# A nanobody against the helical face of mono-oxygenase ydhR

An arginine stood out from one helix of mono-oxygenase ydhR, a protein from Pseudomonadota, offering a charge and hydrogen bond donors beside a hydrophobic pocket. This series of nanobody variants was ranked against that site. The structures and binding outcomes are all computed predictions, with no experimental measurements behind them.

Target sequence: MQDTPLFTEIVAFAIPQGMSRDEVLAAYAASAPIWREHPELIRKNYLLDLDGRRGGGVYLWRSRAAAVEAHGPAFRARINAAFGAEPAISIFETPLIVDNAPVPA

Starting nanobody: QVQLVESGGGLVQPGGSLRLSCAASGFTFFVFIMNWVRQPPGKGLEWVSGISGIRLTATYADSVEGRFTIIRDNDKKMVYLQMTSLKTEDTAVYYCAREPLFGPDTDMGKAGVEGQGTQVTVSS

Here is the predicted structure of the unmutated complex.
């Protein structure tokens, strides 16, 4: 049983027509080392829709404050400047996780 | 190997002009926001200007807006900073820095300087 709540954050954005799938994946890969070292982040799933028009991320956070700090107004402005539209960001408390991944020995 | 090589600095008088260059290699240039940051003598890093790779959207610190122009050439993997109306307060080592588009909010001092920079000295 978890003693403190975890938080799920969903970030979604429209991919501009001038950016290919491979370029989106390269941008995702460029950010991954920074997220890999983030002490408050348990998991990030990078998202790309089947038609390549929308992308995003699903984050499992140890605290709400860390999510808010990581994706504040400066992040929103950065995506808006690069893509011409603001990302959609939602944060949820995560009261229960079902994880069917095999447990390492 | 990631490289950012700054050049074009020098000694100029107040009111003068300089153009800084940054040559980038070893990474997918297009998908990073490219920034100019500067370190005045005895002070920490100060953000100057940034430009996105996708829409080429330029932004500026209040202290340089109207005097500096950031320019980006994705084909040549170059970033420039055209500086005009230089003031003694602009004296600093200037660095280009890359910012991943999908990273967390980043303190530019913590993002790390990757090149040696180029010295700009504005003095009578």
């Amino acid at each position: 049983m978890q003693d403190t709540p975890l938080f799920t954050e969903i970030v979604a954005f429209a991919i501009p027509q001038g950016m290919s799938r491979d370029e989106v994946l390269a941008a995702y890969a460029a950010s991954a080392p920074i997220w890999r070292e983030h002490p408050e982040l348990i998991r990030k799933n990078y998202l790309l829709d089947l038609d390549g028009r929308r992308g995003g991320g699903v984050y499992l956070w140890r605290s709400r404050a860390a999510a808010v700090e990581a994706h504040g107004p400066a992040f929103r402005a950065r995506i808006n400047a690069a893509f011409g539209a603001e990302p959609a960001i939602s944060i949820f408390e995560t009261p229960l996780i079902v994880d069917n991944a095999p447990v390492p020995a | 190997q990631v490289q950012l090589v700054e050049s074009g600095g020098g000694l100029v008088q107040p009111g003068g002009s300089l153009r800084l260059s940054c040559a980038a290699s070893g990474f997918t240039f297009f998908v990073f926001i490219m920034n100019w940051v500067r370190q005045p003598p005895g002070k920490g890093l100060e953000w100057v200007s940034g430009i996105s790779g996708i829409r080429l959207t330029a932004t500026y610190a209040d202290s340089v807006e109207g005097r500096f122009t950031i320019i980006r050439d994705n084909d040549k993997k170059m970033v420039y900073l055209q500086m005009t109306s230089l003031k003694t307060e602009d004296t600093a080592v200037y660095y280009c820095a890359r910012e991943p588009l999908f990273g967390p909010d980043t303190d530019m001092g913590k993002a790390g300087v990757e090149g040696q920079g180029t010295q700009v000295t504005v003095s009578s």

Numbering runs sequentially along each chain, without an antibody scheme. At the start, the target's Arg78 formed a salt bridge with the binder's Glu99 and hydrogen bonds with the backbone of CDR3, the third binding loop. CDR1 lay along the target helix bearing Glu23, and CDR2 beside target Ala82 and Phe83.

## The CDR2 edge and the CDR3 flank

S52T/K110N probably left the binder gripping more tightly, by prediction, and was carried forward. In CDR2, Ser52 had touched target Ala82, and threonine, with its extra methyl, reached Ala81 too. Position 110 made no steady contact either way, but the gain could not be assigned to one swap.

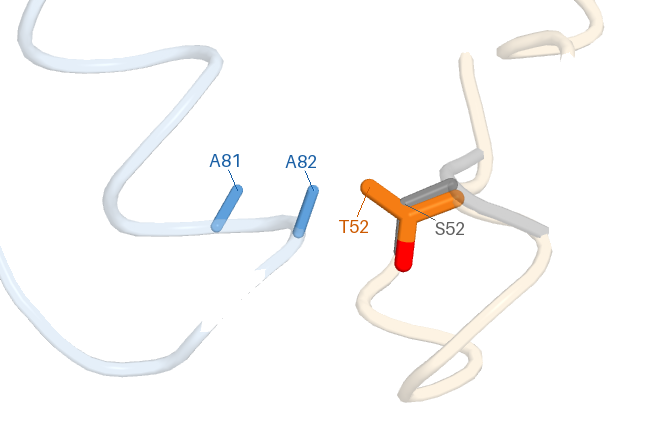
S52T beside target Ala81 and Ala82, with the old side chain gray, the new one orange and target residues blue. The close-ups each come from a single predicted structure, whose polar contacts are dashed; some don't hold up in repeat predictions, and the text doesn't count them.

D105N/A111L was predicted to make no real difference and was set aside. Asn105 kept the backbone-to-backbone hydrogen bond with target Ala70, while its bond to the target backbone at Gly72 gave way to one at Glu69. Position 111 stayed off the target. The charge at 105 seemed dispensable.

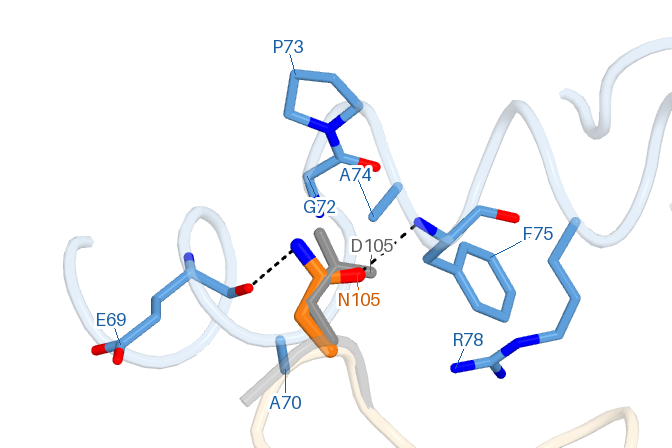
D105N near target Glu69, Ala70, Gly72 and Phe75.

## The pocket beside target Arg78

After E99D/F102L, the modelled binder held on more loosely than the best design so far. Aspartate, a methylene shorter than glutamate, lost the salt bridge to target Arg78, although the binder's Asp105 picked one up. Phe102 had nestled among target Phe13, Ala27, Tyr28, Ile79 and Phe83, and leucine missed the last two. Either loss could have mattered.

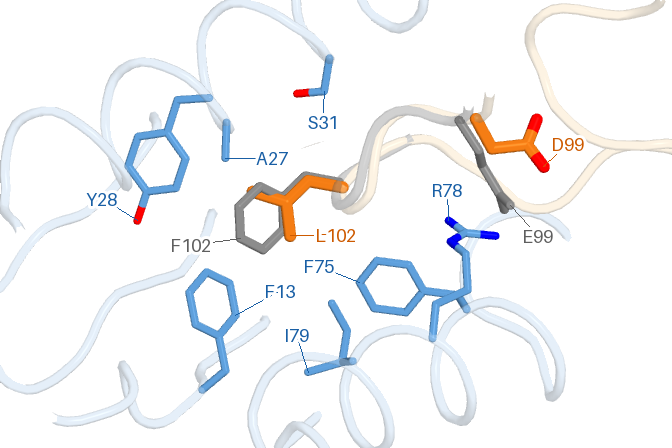
E99D/F102L with target Phe13, Tyr28, Arg78 and Ile79.

I54F/L101I left the expected affinity about where it was. Ile54 had touched target Pro16, Met19 and Phe83, whereas phenylalanine met only Met19. Ile101 kept its backbone bond to target Arg78 but stopped packing against that residue and Ile79. The thinner packing was apparently tolerated, though neither swap was kept.

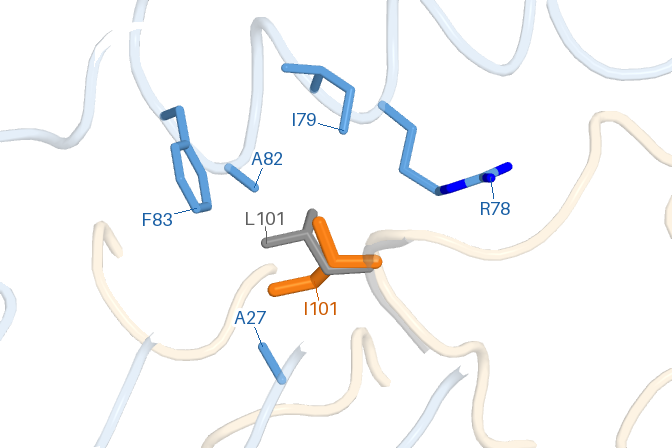
L101I among target Arg78, Ile79, Ala82 and Phe83.

The prediction for I33T/F102L was worse binding. Ile33 had rested against target Arg78, which threonine only grazed, and the backbone of the binder's Pro104 lost its bond to that arginine. Leu102 again fell short of target Ile79 and Phe83. Both losing variants shared this leucine, suggesting an underfilled pocket, though neither isolated it.

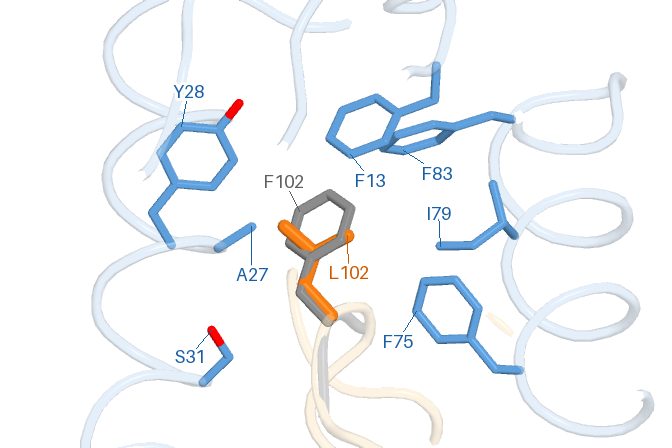
F102L among target Phe13, Tyr28, Ile79 and Phe83.

## CDR1 along the helix of target Glu23

With F30S/A111I, the computed hold tightened, and this became the best design so far. Phe30 had leaned on target Glu23, and serine hydrogen bonded to it instead, plausibly a better match for a carboxylate. The binder's Ile54 lost touch with target Phe83. Ile111 made no steady contact, though an indirect contribution remained possible.

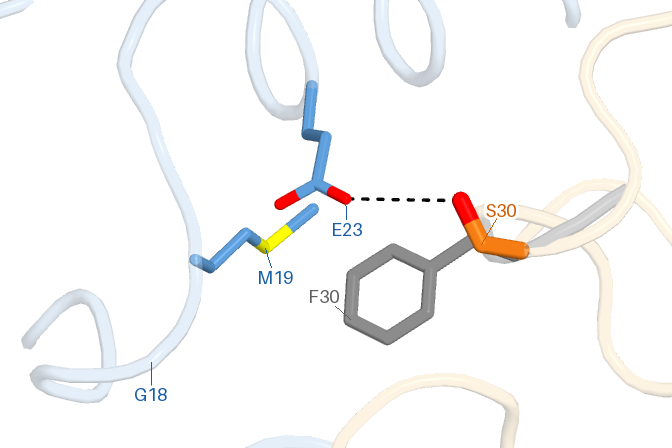
F30S beside target Gly18, Met19 and Glu23.

V31T/N110I left the binder with a weaker predicted grip. Val31 had covered target Glu23, Ala26 and Ala27; threonine, similar in shape but more polar, dropped Ala26. Asn110 had been brushing target Ile34 and Arg78, where isoleucine made no lasting contact, and the binder's Pro100 slipped off target Ala30. A hydroxyl may have suited the alanine surface poorly, but either swap could have been responsible.

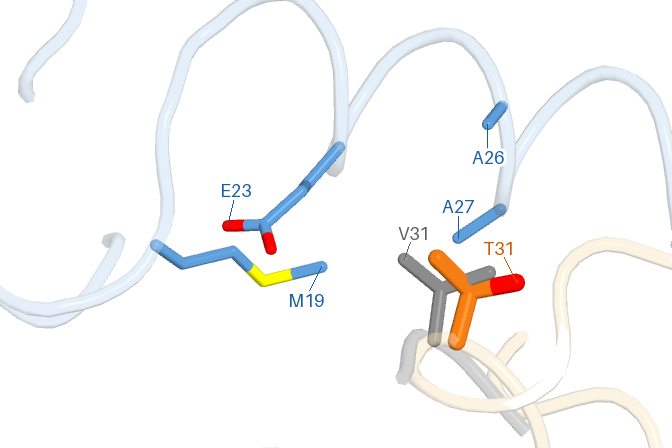
V31T against target Glu23, Ala26 and Ala27.

## CDR3 between the helices

P100A/D105E was computed to bind much as before and was not kept. Pro100 had spanned target Ala30, Ser31 and Ile34, while alanine touched only Ser31. Glu105 preserved aspartate's hydrogen bonds to the target backbone. Elsewhere the binder's Thr28 left target Ala26, and its Thr106 gained a bond to target Arg78, perhaps offsetting the lost packing.

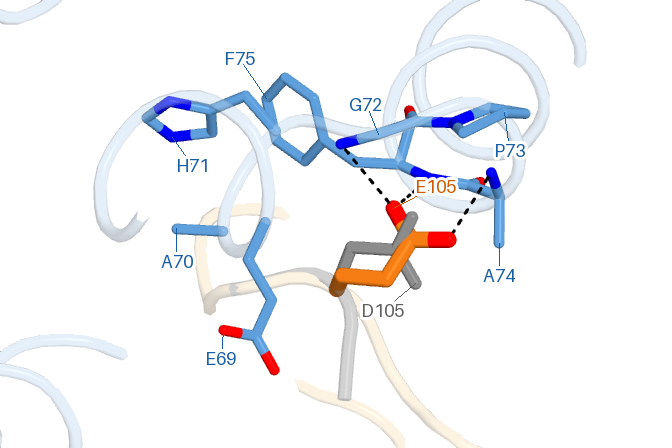
D105E along the target stretch from Glu69 to Phe75.

After E99D/F102W, the predicted hold was far looser than that of the best design so far. Asp99 again failed to form the salt bridge to target Arg78. Tryptophan met the same target residues as phenylalanine, so the contacts did not fully explain so large a drop. The bulkier indole may have crowded the pocket.

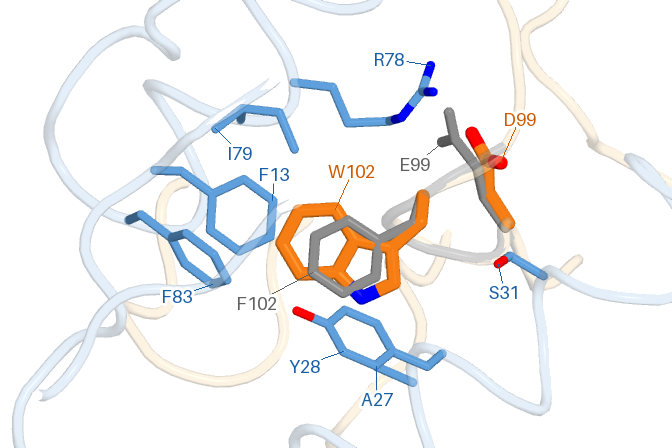
E99D/F102W with target Phe13, Tyr28, Arg78 and Phe83.

## The CDR1 rim

T28M/S30G probably left binding just as tight in the model, and the earlier residues stayed. Methionine added target Glu23 to threonine's contact with Ala26, while glycine gave up serine's hydrogen bond to Glu23. The binder's Asp105 also lost its bond to target Phe75. Either gains and losses cancelled, or this rim mattered little.

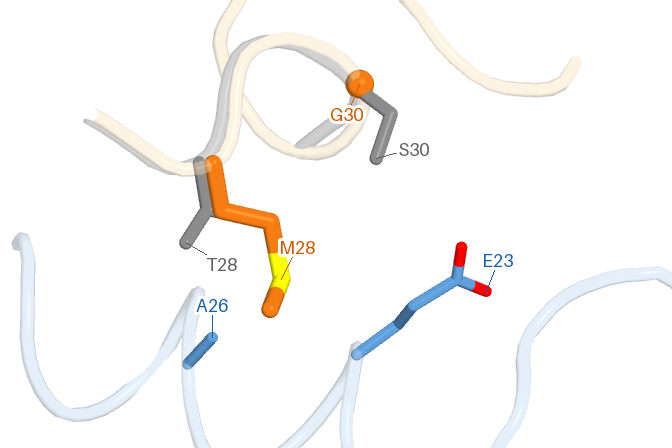
T28M/S30G beside target Glu23 and Ala26.

## The tip of CDR3

F102P alone made predicted binding far worse. The variant could not be placed reliably on the target, so its contacts were unknown. Proline lacks both the aromatic ring that had filled the pocket and the amide hydrogen that may have served the backbone bond to target Trp35. It could also have distorted the loop.

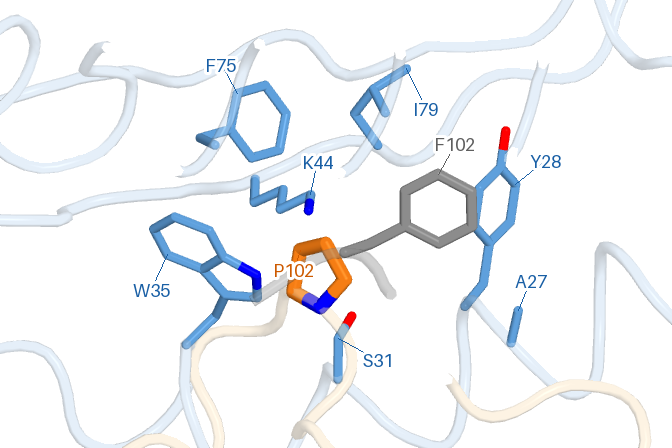
F102P laid onto the earlier design's pose, near target Tyr28, Trp35 and Ile79.

After L101T/P104E, the binder was expected to hold far more loosely, and no trustworthy binding geometry emerged. Leu101 had lain against target Ile79, Ala82 and Phe83, and Pro104 against target Ile34, Trp35 and Ala70. A hydroxyl and a carboxylate presumably suited those greasy surfaces poorly, and losing proline may have slackened the turn.

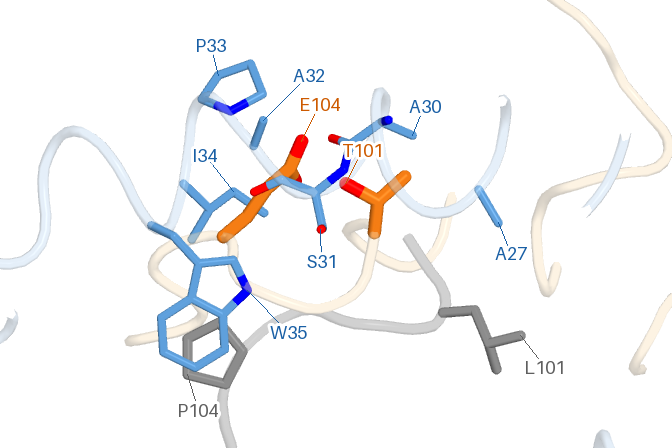
L101T/P104E laid onto the earlier design's pose, near target Ser31, Ile34 and Trp35.

P100V/L101F left the computed affinity much lower. Val100 lost proline's contact with target Ala30, while Phe101 kept all of leucine's partners and also packed against target Arg78. These contacts hardly accounted for the result; an oversized ring or an altered loop shape might have.

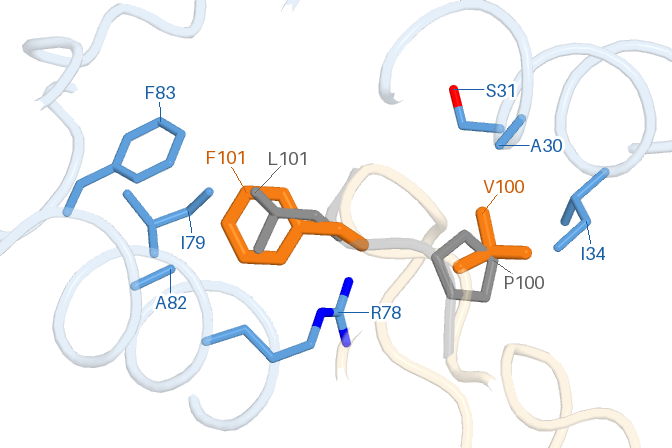
P100V/L101F with target Ala30, Ile34, Arg78 and Phe83.

## CDR2 and the base of CDR3

T28F/I54R was predicted to bind no differently and was not adopted. Phe28 touched target Glu23 as well as Ala26. Arg54 retained isoleucine's contact with target Met19, adding a hydrogen bond to the Gln17 backbone and a salt bridge with Glu23. At an interface edge, such polar pairs may barely repay the cost of shedding water.

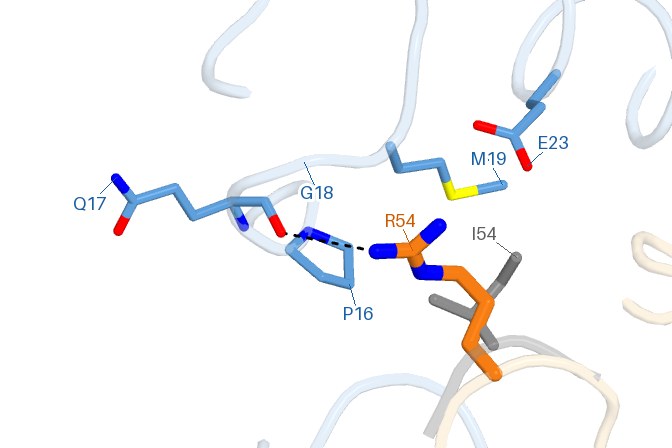
I54R near target Gln17, Met19 and Glu23.

After G112D, the modelled binder held on more tightly than the best design so far, and the swap was kept. Neither glycine nor aspartate made steady contact with the target, although the binder's Leu101 now packed against target Arg78. The benefit was presumably indirect, perhaps because replacing a flexible glycine steadied the base of CDR3.

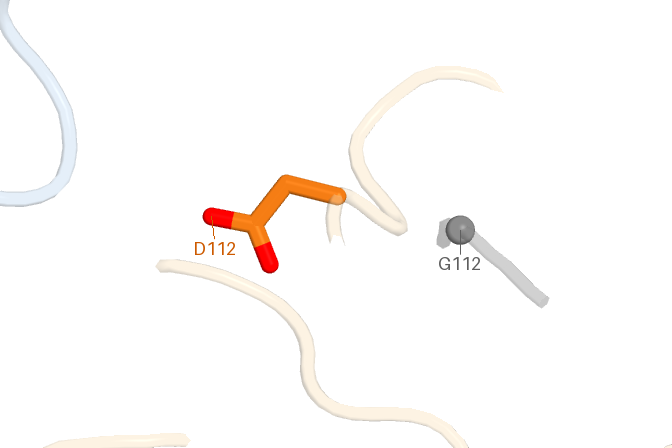
G112D, with no target residue close enough to be drawn.

R55E/T57A left the predicted grip far weaker. Arg55 had stretched over target Ala82, Phe83 and Gly84, whereas glutamate touched only Ala82. Ala57 still met target Ala81 but lacked threonine's hydrogen bond to its backbone, and the binder's Leu101 stopped packing against target Arg78. The target helix ends here, and its exposed carbonyls plausibly favored a cation and a hydroxyl, though the swaps were not tested separately.

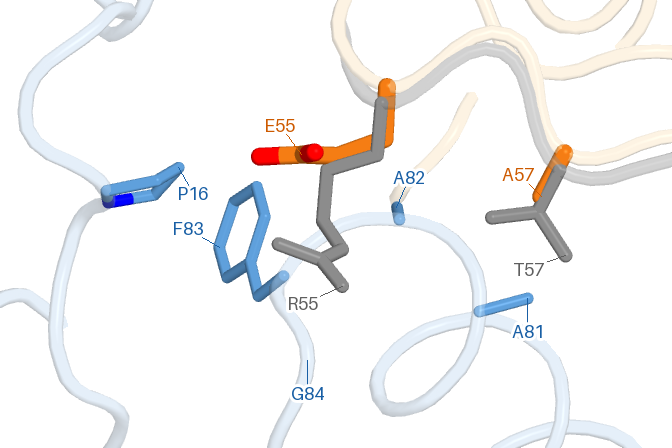
R55E/T57A beside target Ala81, Ala82, Phe83 and Gly84.

D105N/N110A was computed to bind worse. Asn105 kept most of aspartate's bonds to the target backbone, losing the one to Gly72. Ala110 gave up asparagine's contact with target Ile34, and the binder's Pro100 came off target Ala30, as it had with V31T/N110I. Since D105N had been tolerated in another pairing, losing Asn110 was the likelier cause.

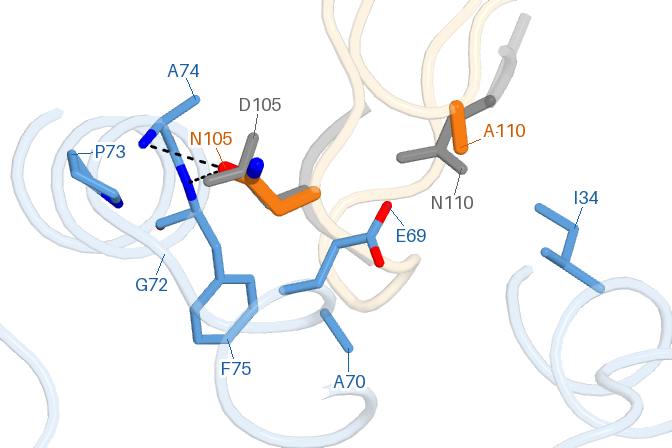
D105N/N110A with target Ile34, Ala70, Gly72 and Phe75.

## The whole interface

The best design overall carried F30S/S52T/K110N/A111I/G112D. It was predicted to bind far better than the start, with a confidently modelled interface.

Final nanobody: QVQLVESGGGLVQPGGSLRLSCAASGFTFSVFIMNWVRQPPGKGLEWVSGITGIRLTATYADSVEGRFTIIRDNDKKMVYLQMTSLKTEDTAVYYCAREPLFGPDTDMGNIDVEGQGTQVTVSS

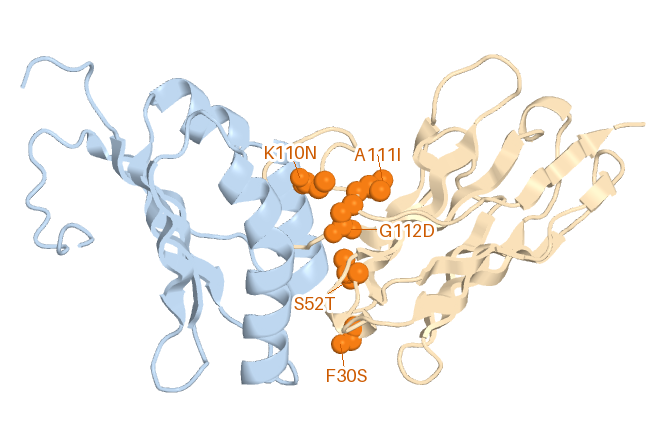
The final complex, with the target pale blue, the binder pale orange and side chains that differ from the start as orange spheres.

The predictions favored a binder whose CDR3 carried the interface: Phe102 in the hydrophobic pocket, a leucine-sized aliphatic side chain at 101, Pro104 against target Ile34 and Trp35, and Glu99 long enough to reach target Arg78. They also favored Arg55 and Thr57 at the helix end, nonpolar Val31 and Ile33, and Asn110 and Asp112 toward the loop's base. Small hydroxyl side chains at 30 and 52 accompanied gains, while positions 28, 54 and 105 seemed permissive. Only the preferences at 102 and 112 rested on single swaps. The changes to avoid, on these predictions, were replacing Phe102, shortening Glu99, putting polar or bulkier side chains at the CDR3 tip, and bringing an acid to the end of the target helix.